The target was the bacterial putative HTH-type transcriptional regulator YybR.

Target sequence: MNLPTDQCDRNDVYAAMCPCRDMLDLLANKWSALAIGALEDGPLRNGELRRHLEGITPKVLSQTLKRLEDHDLLTRTVYPEVPARVEYELTDLGRSAAIPLAQLRDWVEDNVTAPA

Starting minibinder: SEAEDERIIEAYVRAIYEDAFDEETAFEYFEILAEHLGRKVSRERIREMARELVEYRERVEGEEGAERAAKEKIREIGRRIRAQ

The predicted pose of the binder on its target:
Amino acid sequence: MNLPTDQCDRNDVYAAMCPCRDMLDLLANKWSALAIGALEDGPLRNGELRRHLEGITPKVLSQTLKRLEDHDLLTRTVYPEVPARVEYELTDLGRSAAIPLAQLRDWVEDNVTAPA
Amino acid sequence: SEAEDERIIEAYVRAIYEDAFDEETAFEYFEILAEHLGRKVSRERIREMARELVEYRERVEGEEGAERAAKEKIREIGRRIRAQ
């Protein structure tokens, strides 16, 4: 937050018009965070992602992947063989985002009380 | 030949079933399939077929036999592309 000045030498998540809030909104989304985590170990196809992300619908997965692609967190590659296939893979930016998200995932797993 | 075209369509049934859950992916697959079948199909028609598949898959999701139904729908669309 850059309360003393109207300009900063970096983004400010507390400024309503800062573009970084769009990225924060994206990464705060459960399915976005889980999709990034599932892709940490390499590229996956849509069906593989659906199986990793238990409970996601195909529509929500497609929307999630498109939004991640639009923010340059993953790439979508069509391999034009016979038959063709489509794979999703984290970009370098996506891999850098996966680090803090893994820490959040670990915190959640460590701090949620399992039902008796 | 018709037999060769049928083999191409069958190779795509599995790939499209696994990958094509959104219109963009289905569109790309059907475009590529049309090219491999040597058929010229307008992008407008391909997009309609892609939407048809995605809407059908959403409708049958969770039903018994959904995989078989989805694969047969893909096969049907592939044969329509071949018939162009």

All structures were computed, and each reported effect reflects a prediction about the interface rather than a measurement.

## Variant 1: E18Q

The probable effect of E18Q on binding was negligible. Glu18, in the binder's first helix, had formed a salt bridge with the target's Arg51, whereas glutamine only grazed the target's Asn46 and Gly47. The bridge appeared dispensable here, and the starting design remained the incumbent.

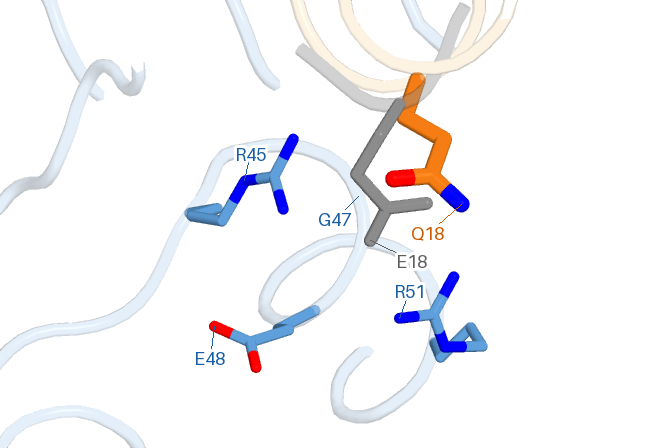
E18Q near target Arg45, Gly47, Glu48 and Arg51, with the old side chain gray, the new one orange and target residues blue. Dashes in these pictures mark polar contacts in a single prediction; only those that persist from model to model count as bonds in the text.

## Variant 2: T25Q

T25Q left predicted binding essentially unaffected and was not retained. At this position in the binder's second helix, both threonine and the longer glutamine merely brushed the target's Arg76.

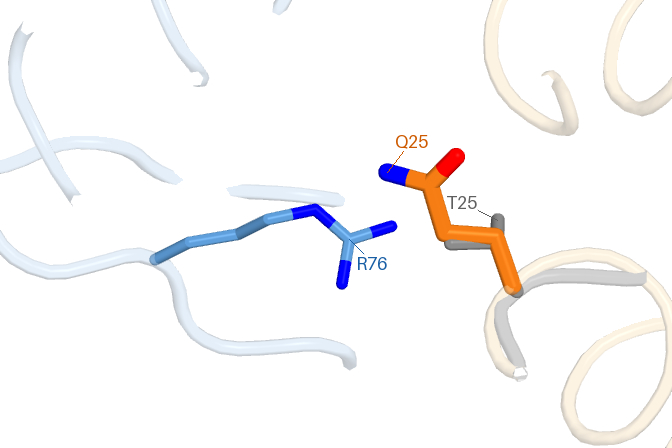
T25Q beside target Arg76, with the old binder overlaid on the new pose.

## Variant 3: F21Y

With F21Y, the modelled interaction was undermined. Phe21, in the loop between the binder's first two helices, had rested against the target's Arg50 and Pro58. The variant could not be placed reliably, so poor accommodation of the added hydroxyl is only a possible explanation.

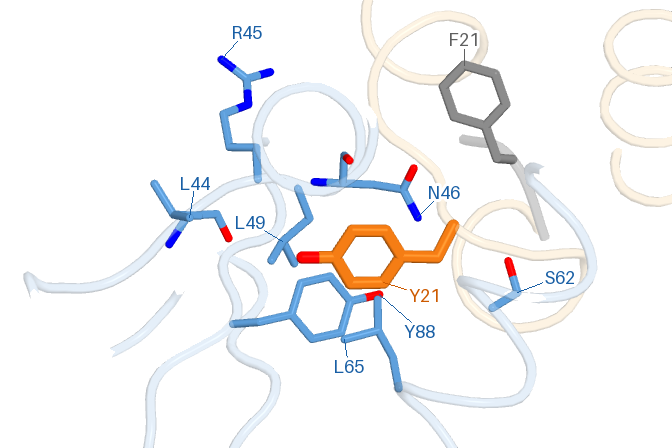
F21Y overlaid on the earlier pose, near target Asn46, Leu49, Ser62 and Tyr88.

## Variant 4: Y29K

Y29K probably impaired binding. Tyr29, in the binder's second helix, had lain against Val86 on a target strand, and the lysine variant found no dependable pose. A flexible, charged chain plausibly covered this nonpolar spot less well than a ring.

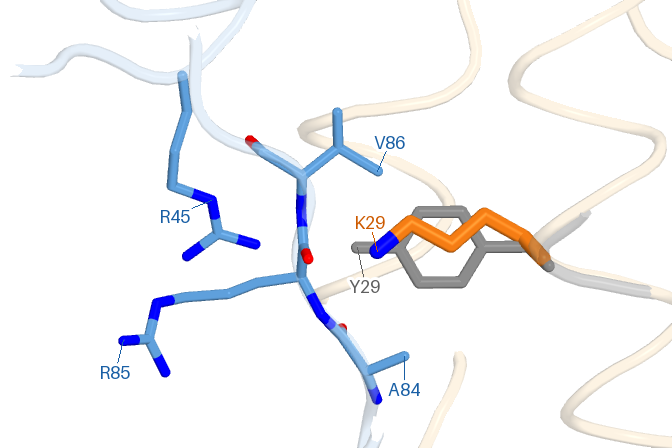
Y29K overlaid on the earlier pose, near target Arg45, Ala84, Arg85 and Val86.

## Variant 5: F21Q

The prediction for F21Q was poorer binding, with no convincing placement of the binder. Losing the ring that met the target's Arg50 and Pro58 may have removed support that the starting design needed.

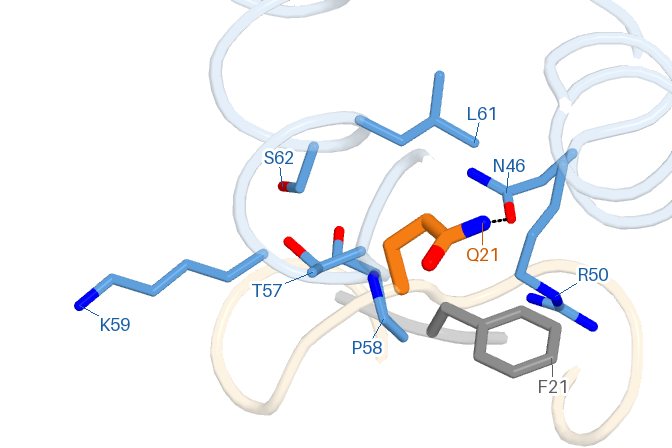
F21Q near target Asn46, Arg50, Pro58 and Ser62.

## Variant 6: Y29R/E58Q

Y29R/E58Q weakened the computed interaction and left the pose uncertain. Glu58, in the binder's third helix, had no stable target contact. Suspicion therefore fell on replacing the ring against the target's Val86 with another cation, although the mutations were not separated.

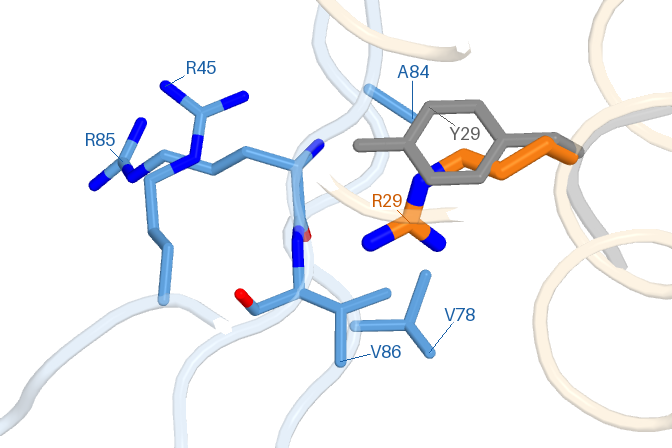
Y29R overlaid on the earlier pose, near target Val78, Ala84, Arg85 and Val86.

## Variant 7: E28D

E28D brought a large probable improvement and became the incumbent. In the binder's second helix, aspartate preserved glutamate's salt bridge with the target's Arg76 and added contact with Val78 on the same strand. The shorter acid may have allowed a closer fit without sacrificing the charge pair.

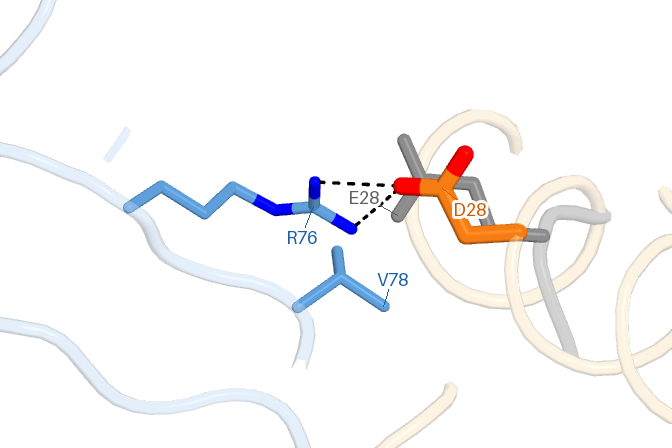
E28D beside target Arg76 and Val78.

## Variant 8: E18K/E61D

Predicted binding was much poorer with E18K/E61D, and no reliable pose emerged. In the incumbent, Glu18 contacted the target's Gly47, formed a backbone hydrogen bond with Arg50 and paired with Arg51, while the binder's loop residue Glu61 touched target Pro58. Lysine could have been repelled by the arginines, but shortening residue 61 might also have contributed.

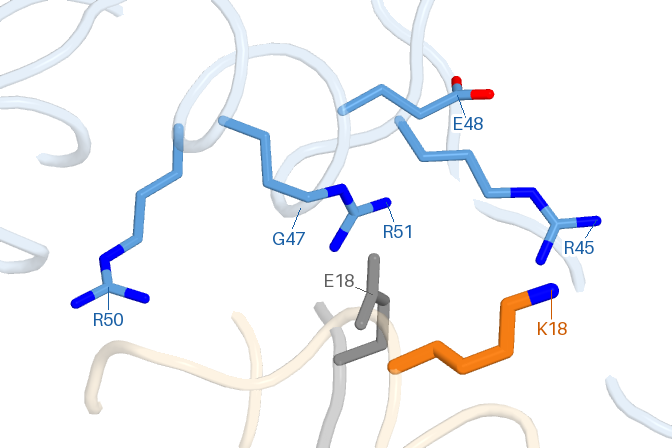
E18K near target Arg45, Gly47, Arg50 and Arg51.

## Variant 9: D22I

D22I undermined the modelled interaction. The binder's loop residue Asp22 had only skimmed the target's Ser62 and Tyr88. Isoleucine settled against target Ser62 and Lys66, and the binder's Ile32 reached target Val78. However, the salt bridges from binder Glu18 and Asp19 to target Arg51 and Arg45 disappeared, as did the binder's Phe21 contact with Arg50. These losses apparently outweighed the new packing.

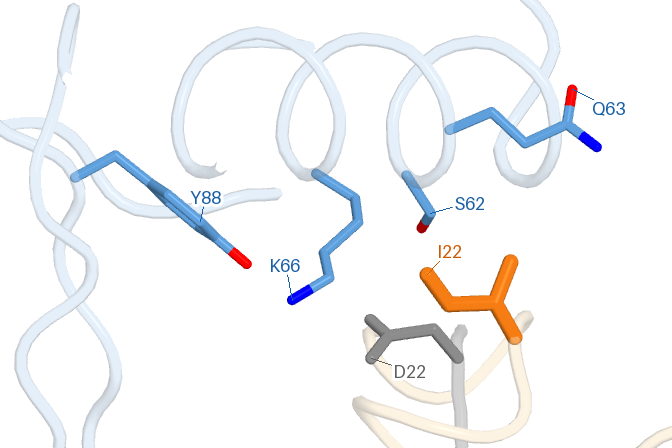
D22I near target Ser62, Gln63, Lys66 and Tyr88.

## Variant 10: D22G

D22G was expected to impair binding severely. Glycine remained marginally in touch with the target's Ser62, but the binder's Ala11 and Glu24 lost contact with target Pro83 and Arg76, respectively. As both replacements disturbed contacts elsewhere, Asp22 may have helped to shape the binder's loop.

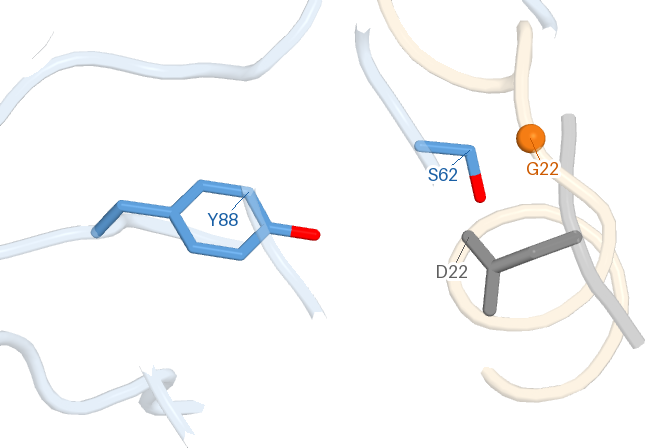
D22G near target Ser62 and Tyr88.

## Variant 11: D28F

The forecast for D28F was far poorer binding, without a trustworthy pose. Aspartate had engaged the target's Arg76 and Val78. Phenylalanine could not form the salt bridge and was perhaps too bulky for a site that favored the shorter acid.

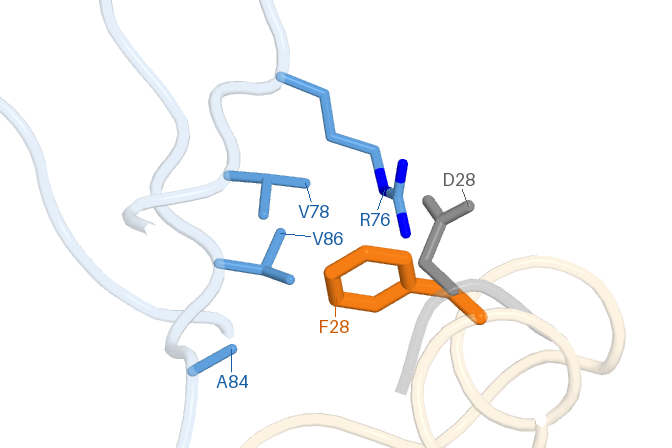
D28F near target Arg76, Val78, Ala84 and Val86.

## Variant 12: E18S/D22N

E18S/D22N greatly weakened the predicted interaction, leaving its geometry unresolved. The pair removed the binder's acid facing target Arg51 and neutralized the loop aspartate near target Ser62. Less negative charge against a basic surface was a plausible cause, but neither mutation could be blamed individually.

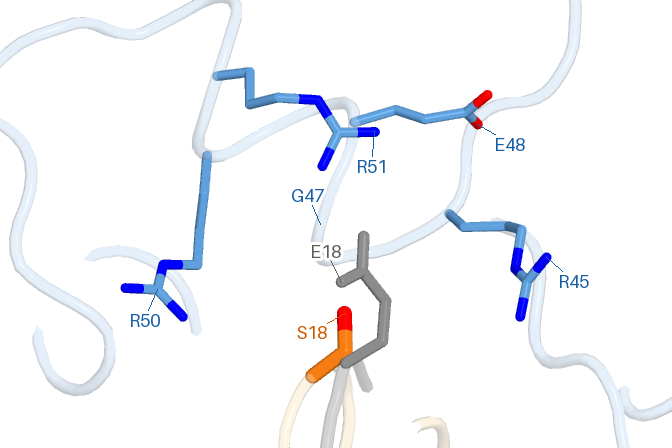
E18S near target Arg45, Gly47, Arg50 and Arg51.

## Variant 13: A15D/D19T

A15D/D19T probably caused a major impairment, and the binder had no credible placement. In its first helix, Ala15 had fitted against the target's Pro83, and Asp19 had formed a salt bridge with target Arg45. Either a charge beside the proline or loss of that bridge could have been responsible.

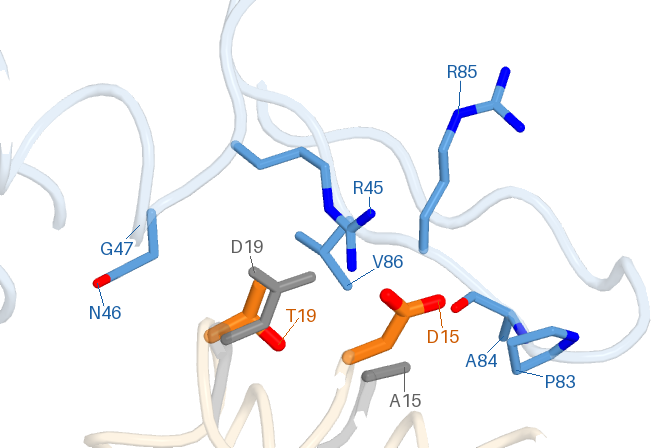
A15D/D19T overlaid on the earlier pose, near target Arg45, Gly47 and Pro83.

## Variant 14: A26V

A26V improved predicted binding and joined E28D in the incumbent. Neither residue at this second-helix position made steady target contact. Elsewhere, the binder's Ile8 replaced its Tyr12 against target Val82, and its Asp19 gained a hydrogen bond to the target's Gly47 backbone. The benefit was presumably indirect, perhaps through altered packing within the binder.

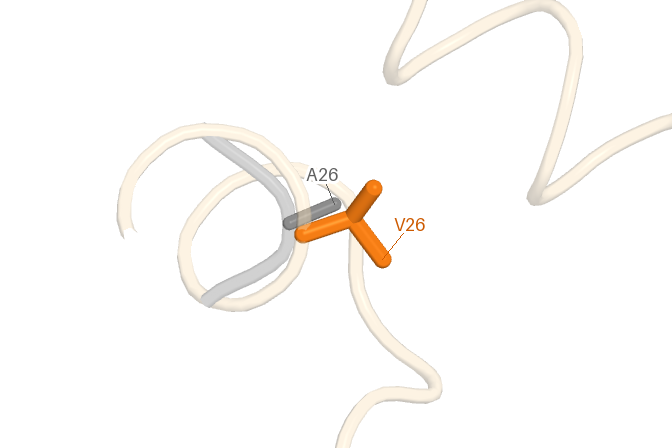
A26V, with no target residue close enough to be drawn.

## Variant 15: D28N/Y29W

With D28N/Y29W, the computed interaction deteriorated sharply and the pose shifted. Asparagine lost the contacts with target Arg76 and Val78. Tryptophan still met target Ala84 and Val86 but lacked tyrosine's hydrogen bond to the Ala84 backbone.

The binder's Ile8 and Tyr12 also lost contacts along target residues 81 to 83, and its Arg14 approached the like-charged target Arg45. New contacts from binder Glu18 to target Asn46 and binder Asp19 to target Arg76 evidently did not compensate. The two mutations' contributions remained unresolved.

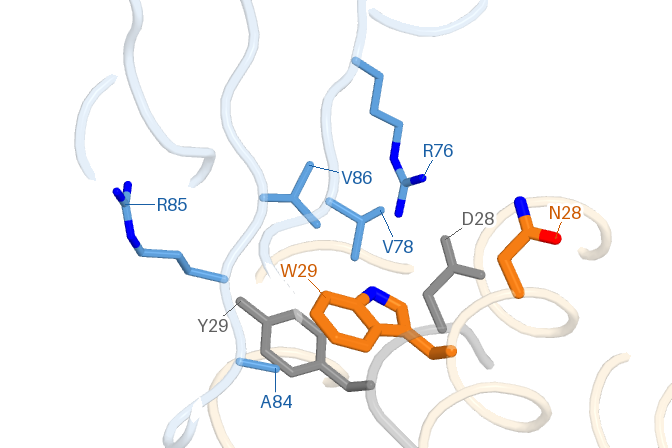
D28N/Y29W near target Arg76, Val78, Ala84 and Val86.

## Variant 16: F21H/E24R

F21H/E24R gave a large probable improvement and became the incumbent. Histidine gave up phenylalanine's contact with target Asn46, stayed against Pro58 and formed a hydrogen bond with Arg50. In the binder's second helix, Arg24 exchanged glutamate's salt bridge to target Lys66 for one to Glu69, despite lying near the positive Lys66 and Arg76.

The binder's Tyr12 also regained target Val82, and its His36 hydrogen bonded to the target's Glu81 backbone. The new polar pairings may have outweighed the repulsion, but neither mutation was tested alone.

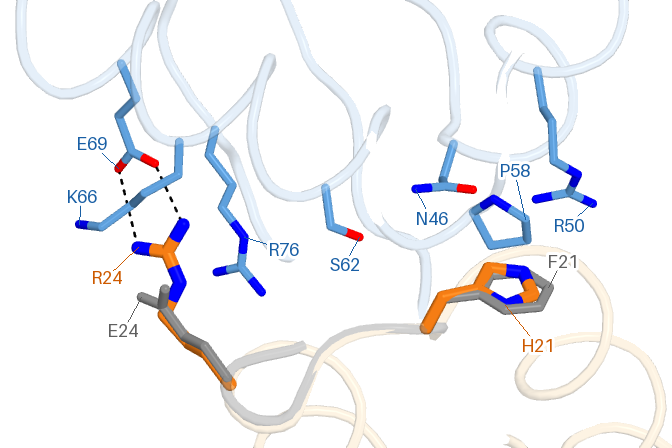
F21H/E24R near target Arg50, Pro58, Lys66, Glu69 and Arg76.

## Variant 17: H36Q

H36Q left expected binding about the same and was not adopted. Glutamine preserved this second-helix position's hydrogen bonds to the target's Pro80 and Glu81 backbone. Histidine's packing against Glu81 and Val82 was lost, as was the binder's Tyr12 contact with Val82, suggesting that the hydrogen bonds sufficed.

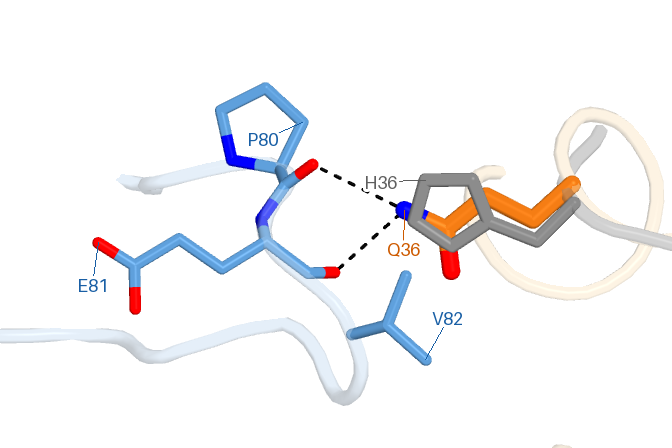
H36Q beside target Pro80, Glu81 and Val82.

## Variant 18: Y12F/H21Q

Y12F/H21Q left the modelled interaction largely undisturbed, and the incumbent stood. In the binder's first helix, Phe12 lost the hydrogen bonds to the target's Glu81 and Ala84 backbone but still covered Val82, Pro83 and Ala84. Gln21 kept target Pro58 without bonding to Arg50. Glutamine had been detrimental here in the starting design, so the intervening mutations may have reduced dependence on this position.

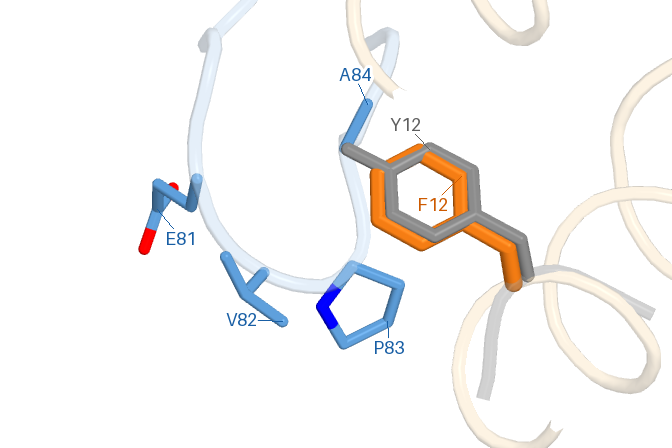
Y12F beside target Glu81, Val82, Pro83 and Ala84.

## The final design and the target's preferences

The best design combined F21H/E24R/A26V/E28D. It had a confidently modelled interface and was predicted to bind far better than the start.

Final sequence: SEAEDERIIEAYVRAIYEDAHDERTVFDYFEILAEHLGRKVSRERIREMARELVEYRERVEGEEGAERAAKEKIREIGRRIRAQ

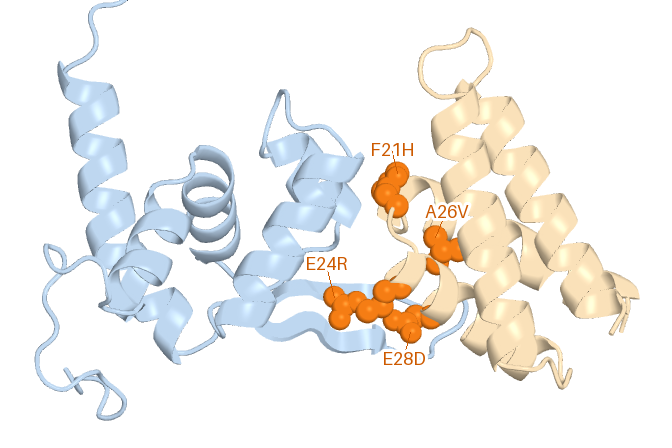
The final complex, with the target pale blue, the binder pale orange and side chains differing from the start as orange spheres.

The predictions favored nonpolar cover for the target's Pro80 to Val86 stretch, supplied by the binder's Ile8, Ala11, Ala15 and Ile32, an aromatic ring at 12 and tyrosine at 29. Histidine or glutamine at binder position 36 could hydrogen bond to the backbone of the same stretch.

For the target's basic surface, the clearest predicted preference was a short acid at binder position 28, facing Arg76. The binder's Asp19 and Glu18 paired with target Arg45 and Arg51, although glutamine was tolerated at 18 in the starting design. The predictions also favored aspartate at binder position 22, valine at 26, and His21 together with Arg24, which reached target Arg50 and Glu69, respectively.

They argued against cations at binder position 29, a bulky hydrophobe at 28, tyrosine at 21 in the starting design, and glycine or isoleucine at 22. Paired mutations that removed the acid at 18, 19 or 28 were also consistently disfavored.